The target was a YbaB/EbfC DNA-binding family protein from Rhodococcus: MSASDQRVTEIVESVRTRLGALQDCVAALGVVSGTATSPDGLVRAEVDGNGALTGLWLAEALRGHHTRDVTASILATAHEAARVAAAERARLLGELRGALG

The starting antibody Fv, numbered sequentially along each chain, was: VH: EVQLQESGPSLVKPSQTLSLTCSVTGDSVTRLLLSWIRKFPGNKLEYMGYIDRFGSTYYHPSLKSRISITRDTSKNQHYLQLSSVTTEDTATYYCANRGFQYWGEGTLVTVSA VL: DIVLTQSPATLSVTPGDSVSLSCRASQSVSSFLHWYQQKSHESPRLLIKYADELESGIPSRFSGSGSGTDFTLSINSVETEDFGMYFCQQLLQYPATFGGGTKLEIK

The two are predicted to dock like this:
Amino acid sequence: MSASDQRVTEIVESVRTRLGALQDCVAALGVVSGTATSPDGLVRAEVDGNGALTGLWLAEALRGHHTRDVTASILATAHEAARVAAAERARLLGELRGALG
Amino acid sequence: EVQLQESGPSLVKPSQTLSLTCSVTGDSVTRLLLSWIRKFPGNKLEYMGYIDRFGSTYYHPSLKSRISITRDTSKNQHYLQLSSVTTEDTATYYCANRGFQYWGEGTLVTVSA
Amino acid sequence: DIVLTQSPATLSVTPGDSVSLSCRASQSVSSFLHWYQQKSHESPRLLIKYADELESGIPSRFSGSGSGTDFTLSINSVETEDFGMYFCQQLLQYPATFGGGTKLEIK
Repeated sequence: MSASDQRVTEIVESVRTRLGALQDCVAALGVVSGTATSPDGLVRAEVDGNGALTGLWLAEALRGHHTRDVTASILATAHEAARVAAAERARLLGELRGALG
Repeated sequence: EVQLQESGPSLVKPSQTLSLTCSVTGDSVTRLLLSWIRKFPGNKLEYMGYIDRFGSTYYHPSLKSRISITRDTSKNQHYLQLSSVTTEDTATYYCANRGFQYWGEGTLVTVSA
Repeated sequence: DIVLTQSPATLSVTPGDSVSLSCRASQSVSSFLHWYQQKSHESPRLLIKYADELESGIPSRFSGSGSGTDFTLSINSVETEDFGMYFCQQLLQYPATFGGGTKLEIK
């Protein structure tokens, strides 16, 4: 194999690697989600890549709390789950930029 | 009765990785979700992070690039790793459950050349 | 981050005195605030859950009050075993921050 043929082969394999990385990043962006659990462990929330709430789990121990406290914990936990999803989306967009680049 | 015990080296050199173990007796690490907390000289407490039963972690933003929290359910243990330590990481390290009723005894880690 | 400011930094009292310790949050934490005692060379000990719920095994001379941003730990008739550090912690949102502490010391 000549040096010129070896150089062409290396370029083709580099392009294939980049394309695979792009495809992996695009697939991962399509399934971004975020989950969080409240600091006291009584609330768990899950959101999708758009920040929409897709899951909510509440512990029985919450029965002893006022509804305003439960509401505050749910909102704080959902916001944390949304922050987690946004951070994962940002990380993947950074990887996508690197693969393009 | 639930008991928590931290273990690991008491002296770590700068730039090395601090590795600590929290051993749990009286309950399961997947049922008792454990957090790591540290207390600096001067009595400042810092919540470091946790790992939940699904393997999802939370890390304090100031530590996010250097911290790893893992567990081994077969050994009933939680682990803390903190990389690239400096003298400012000198602290007493605790594990505690998420309701914070149970705390380990704490282990003092000094980072010194 | 939610900042918790404890005052006073040090409180000197005689056994038998009744005292109040303050914890102020930079934003509302509803009732998601715990109080801890920590004596020298010991782990933190949970005293009060959710602003006003006494933890099992804690003497009834301890009580908590407050909601939102202003919280108080009260000790009715301080005993010699009560001297040490007292911390508040918010558990509404991450990071679950602690206050800087109040040292309760013998006069």

All structures and outcomes here came from prediction rather than measurement.

Following heavy-chain p.Arg53Lys, design 1 was predicted to bind more strongly than the starting Fv. Neither side chain at this CDR-H2 position kept a steady hold on the target, so the contacts did not explain the gain. This became the working design.

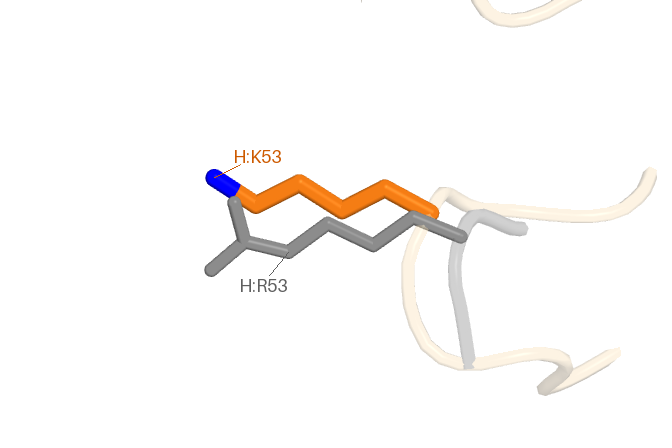
Heavy-chain p.Arg53Lys, with the old side chain gray and the new one orange; target residues, blue in close-ups, were too distant to draw. The close-ups each come from a single predicted structure, whose polar contacts are dashed; the text goes by what most predictions agree on, which may be fewer bonds.

In design 2, the predicted effect of heavy-chain p.Arg31Ser on binding was neutral. Neither arginine nor serine engaged the target consistently from this CDR-H1 position, suggesting that its charge mattered little. Arg31 was retained.

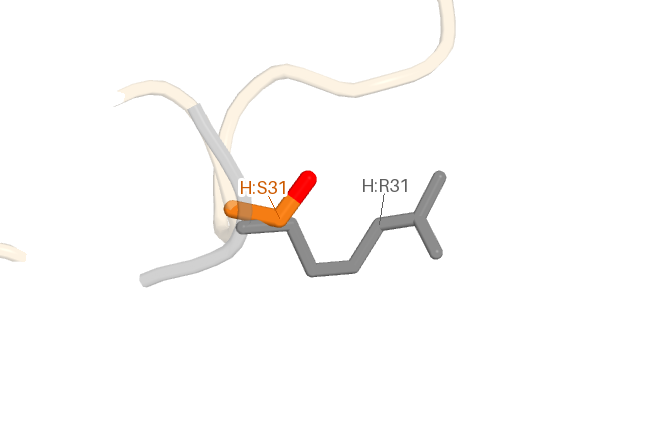
Heavy-chain p.Arg31Ser, with no target residue near enough to draw.

With light-chain p.Tyr94Ala in place, design 3 roughly matched the working design in predicted binding. The CDR-L3 tyrosine had hydrogen-bonded to the backbone of target Thr37 and Ser38 and lain against both, along with Pro39 and Glu80. Alanine only grazed the last two, and heavy-chain Arg98 lost contact with target Asp40 and Gly41. Why these losses cost so little was unclear. Tyr94 stayed.

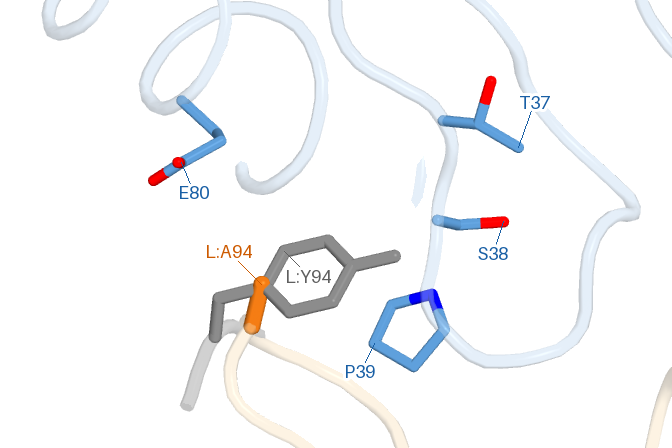
Light-chain p.Tyr94Ala beside target Thr37, Ser38, Pro39 and Glu80.

Design 4 suggested that light-chain p.Ser30Tyr + p.Phe32Val would probably leave binding about the same. In CDR-L1, Tyr30 reached target Arg68 and Ala72 where serine had met Asp69, while Val32 kept the phenylalanine's contact with target Asp69 but lost Ser73. Gains and losses may have cancelled, and neither substitution was kept.

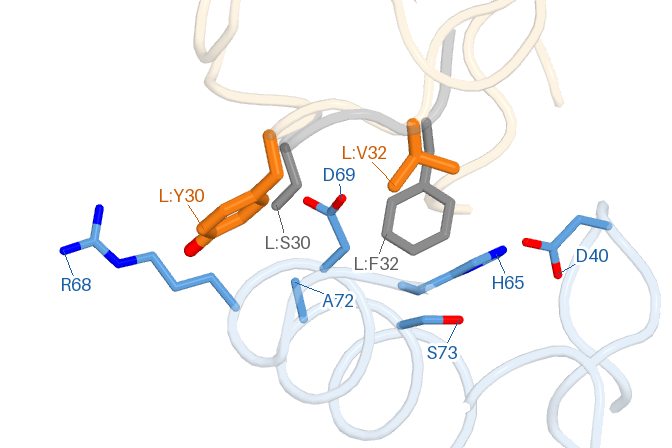
Light-chain p.Ser30Tyr + p.Phe32Val near target Arg68, Asp69, Ala72 and Ser73.

Light-chain p.Leu92Arg, in design 5, seemed to diminish predicted affinity sharply. The CDR-L3 leucine had rested on Ala72 and Ala76 of a target helix, and the variant could not be placed reliably on the target. That small nonpolar patch probably offered nothing to compensate for burying a long, charged side chain. Leu92 remained.

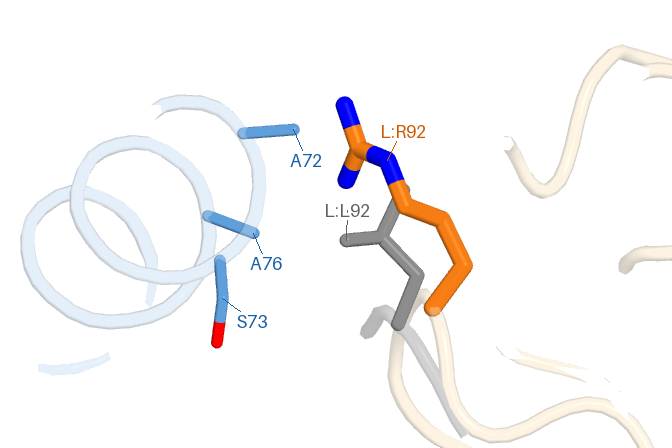
Light-chain p.Leu92Arg facing target Ala72, Ser73 and Ala76.

Design 6 carried heavy-chain p.Asp52Asn + p.Phe100Tyr: a far poorer predicted binder than the working design. Asp52 in CDR-H2 had formed a hydrogen bond with target Thr37 and a salt bridge with Arg44, while Phe100 in CDR-H3 had only brushed target Pro39. The variant gave no dependable complex and was dropped. Losing the negative charge was a plausible cause, but the added hydroxyl at position 100 could not be excluded.

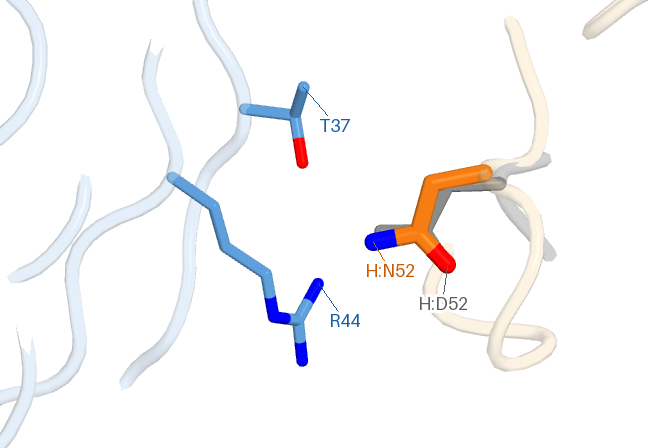
Heavy-chain p.Asp52Asn overlaid on the earlier design's pose, with target Thr37 and Arg44.

Following light-chain p.Ala96Val, design 7 was expected to bind more strongly. Both CDR-L3 residues touched target Pro39, and valine's extra methyl groups probably fitted more snugly against its ring. Elsewhere, light-chain Ser31 gained a backbone hydrogen bond to target Asp69, and light-chain Leu91 lost contact with target Pro39. Val96 joined the working design.

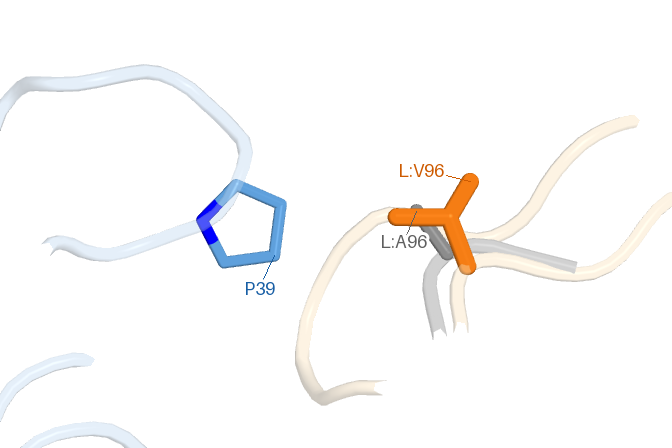
Light-chain p.Ala96Val beside target Pro39.

In design 8, the computed effect of light-chain p.Leu91Ile + p.Val96Tyr on binding was a large reduction. These CDR-L3 positions had contacted target Asp40 and Pro39, respectively, and the variant's placement was too uncertain to assign new contacts. Isoleucine's branching near the backbone or tyrosine's bulk could have spoiled the fit around this target loop. The pair was discarded.

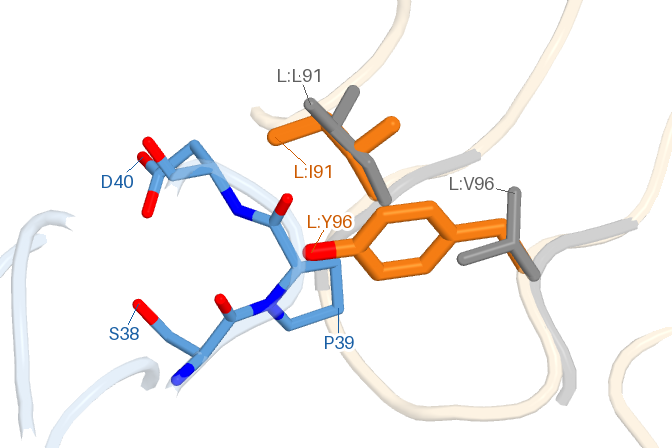
Light-chain p.Leu91Ile + p.Val96Tyr overlaid on the earlier design's pose, with target Ser38, Pro39 and Asp40.

With heavy-chain p.Phe100Gln + light-chain p.Leu92Tyr in place, design 9 fell far below the working design in predicted binding. Heavy-chain position 100 had no stable target contact before or after, and Tyr92 met target Ala72 and Ala76 as leucine had. Light-chain Ser31 lost its backbone hydrogen bond to target Asp69, and light-chain Tyr94 lost contact with target Ser38. These modest shifts did not readily explain so large a drop or single out either substitution. Neither was kept.

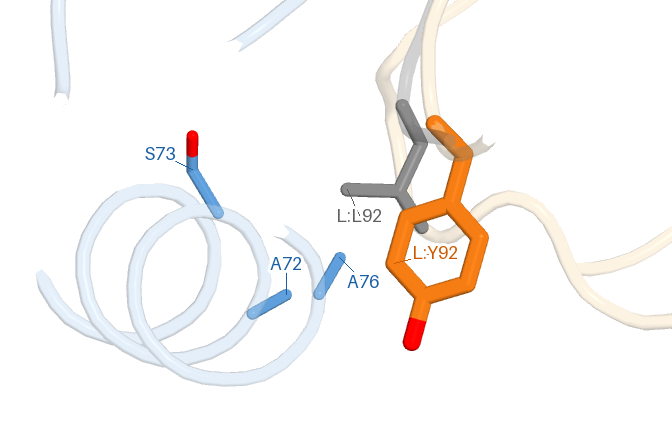
Light-chain p.Leu92Tyr facing target Ala72, Ser73 and Ala76.

In design 10, the prediction was that heavy-chain p.Leu32Ile + light-chain p.Leu91Phe would improve binding. Ile32 in CDR-H1 just reached target Gly41, where leucine had made no lasting contact. Phe91 covered target Pro39 as well as the Asp40 that leucine had touched. Heavy-chain Arg98 and Gly99 gained hydrogen bonds to the backbone of target Asp40 and Pro39, respectively, and heavy-chain Leu33 met target Thr37. Both chains appeared to close around the loop, although the credit could not be divided. Both substitutions entered the working design.

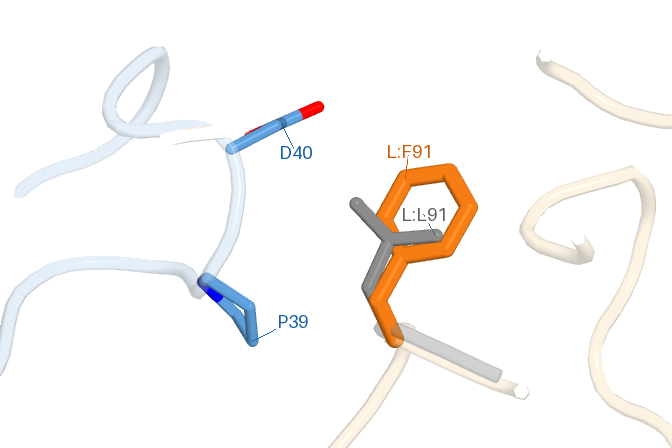
Light-chain p.Leu91Phe beside target Pro39 and Asp40.

Heavy-chain p.Phe54Tyr, in design 11, seemed to diminish modelled affinity. Either CDR-H2 ring lay against target Arg44, but the newly gained hydrogen bonds from heavy-chain Arg98 and Gly99 disappeared. The added hydroxyl may have shifted how the heavy chain sat. Phe54 was retained.

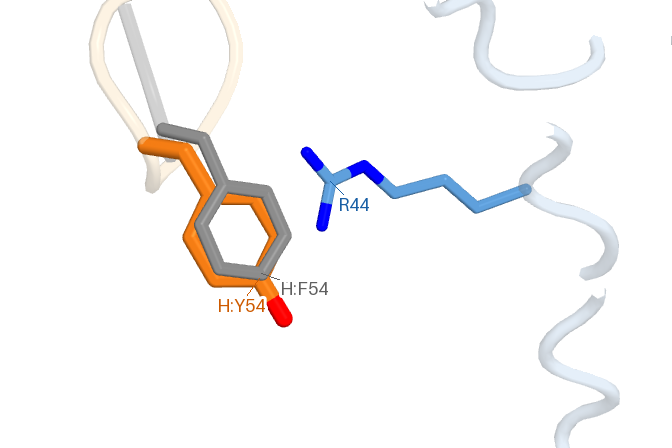
Heavy-chain p.Phe54Tyr next to target Arg44.

Design 12 carried light-chain p.Tyr94Thr: by prediction, a poorer binder than the working design. Threonine hydrogen-bonded to target Glu80 but gave up tyrosine's coverage of target Thr37 to Pro39 and its bond to the Thr37 backbone. Heavy-chain Leu33 and Tyr58 also lost contacts, and heavy-chain Arg98 switched backbone partners. Since alanine had been tolerated earlier, the ring may have mattered more in the remodelled interface. Tyr94 stayed.

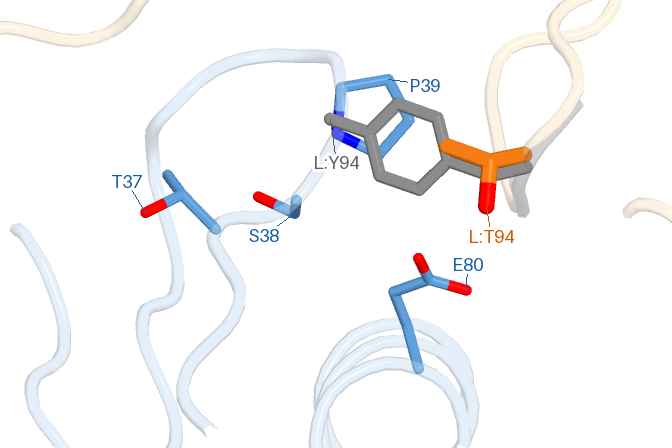
Light-chain p.Tyr94Thr with target Thr37, Ser38, Pro39 and Glu80.

Following light-chain p.Tyr50Asn, design 13 was predicted to bind more weakly. The CDR-L2 tyrosine had hydrogen-bonded to target Asp40 and pressed against both Asp40 and His65, whereas asparagine only skimmed His65. Though also polar, it was probably too short to span the gap. Heavy-chain Tyr50 gained contact with target Thr37, but the substitution was not kept.

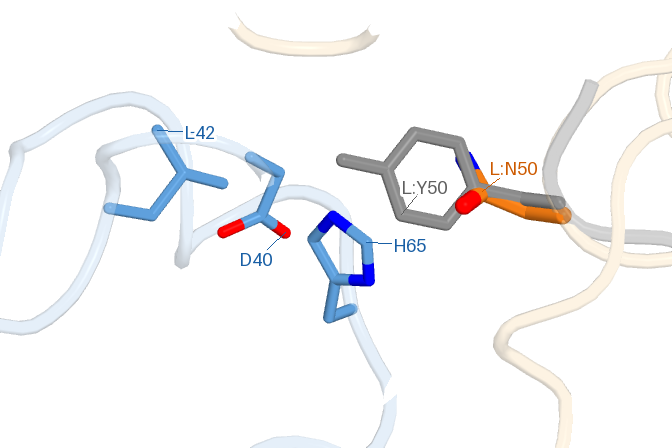
Light-chain p.Tyr50Asn near target Asp40, Leu42 and His65.

In design 14, the modelled effect of light-chain p.Val96Tyr on binding was a large reduction. Valine had sat against target Pro39, and no trustworthy arrangement emerged with tyrosine. The site apparently had room for a little more than alanine but not for an aromatic ring, which could also have accounted for design 8. Val96 remained.

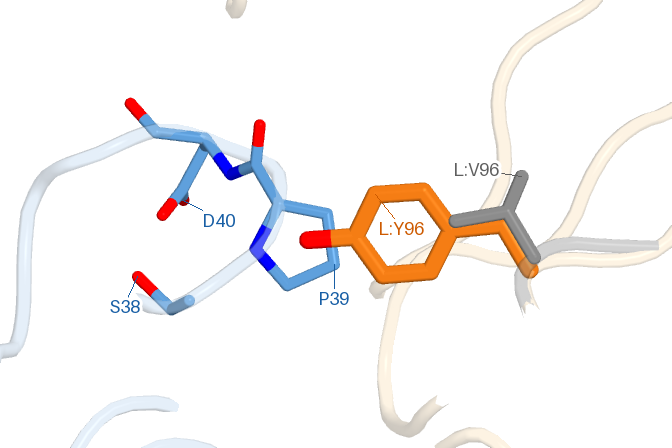
Light-chain p.Val96Tyr overlaid on the earlier design's pose, with target Ser38, Pro39 and Asp40.

With heavy-chain p.Asp52Tyr + light-chain p.Tyr50Ile in place, design 15 was predicted to underperform the working design by a wide margin. The pair removed the carboxylate that engaged target Thr37 and Arg44 and the phenol that engaged target Asp40 and His65. The resulting complex was too uncertain to interpret, and either loss could have contributed. Both substitutions were dropped.

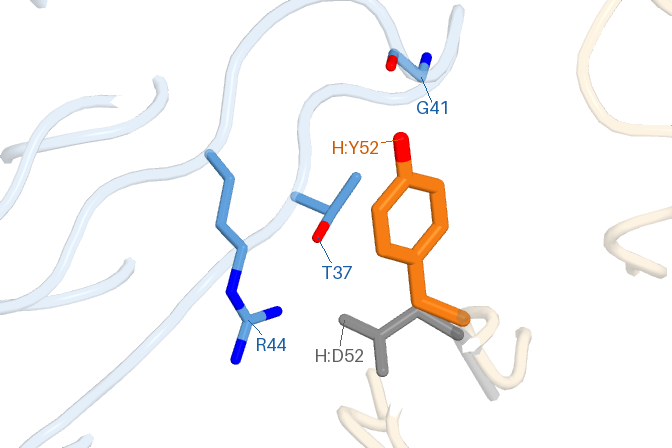
Heavy-chain p.Asp52Tyr overlaid on the earlier design's pose, with target Thr37, Gly41 and Arg44.

Design 16 indicated that light-chain p.Tyr94Asn would compromise predicted binding. Like threonine, asparagine hydrogen-bonded to target Glu80 but lost tyrosine's contacts with target Thr37 to Pro39. Heavy-chain Arg98 and Gly99 also lost their hydrogen bonds to the loop. A short polar residue may have drawn the binder toward Glu80 at the loop's expense, as alanine could not. Tyr94 was retained.

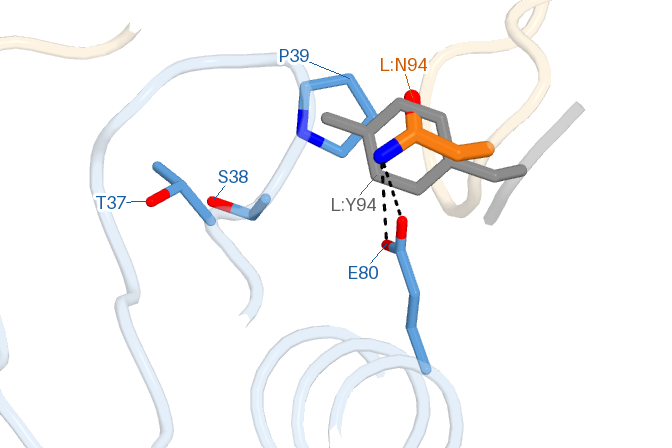
Light-chain p.Tyr94Asn with target Thr37, Ser38, Pro39 and Glu80.

Design 10 was the best overall, combining heavy-chain p.Leu32Ile + p.Arg53Lys with light-chain p.Leu91Phe + p.Ala96Val. Its interface was modelled with confidence, and its predicted binding was far better than at the start.

Its sequence was: VH: EVQLQESGPSLVKPSQTLSLTCSVTGDSVTRILLSWIRKFPGNKLEYMGYIDKFGSTYYHPSLKSRISITRDTSKNQHYLQLSSVTTEDTATYYCANRGFQYWGEGTLVTVSA VL: DIVLTQSPATLSVTPGDSVSLSCRASQSVSSFLHWYQQKSHESPRLLIKYADELESGIPSRFSGSGSGTDFTLSINSVETEDFGMYFCQQFLQYPVTFGGGTKLEIK

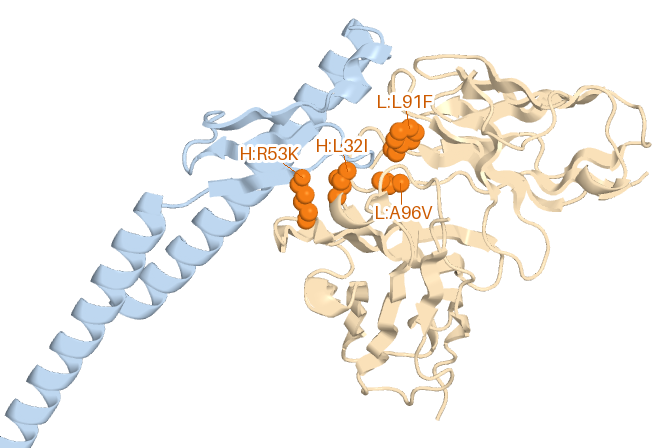
The final complex, with the target pale blue, the binder pale orange and the side chains that differed from the start as orange spheres.

The predictions favored a binder that enclosed target Thr37 to Gly41. Target Pro39 suited nonpolar neighbors of matching size, namely an aromatic ring at light-chain 91 and a compact valine at light-chain 96. Light-chain Tyr50 and Tyr94 supplied both reach and hydrogen bonds, while heavy-chain Arg98 and Gly99 bonded to the loop's backbone. On the flanks, the preferred designs met target Arg44 with acidic Asp52 and aromatic Phe54 from the heavy chain, and target Ala72 and Ala76 with aliphatic light-chain Leu92. Lysine was favored over arginine at heavy-chain 53 for no evident structural reason.

The predictions argued against arginine at light-chain 92, tyrosine at light-chain 96 or heavy-chain 54, and short polar residues at light-chain 50 or 94. Replacing heavy-chain Asp52 or Phe100 also looked risky, although that evidence came only from paired substitutions.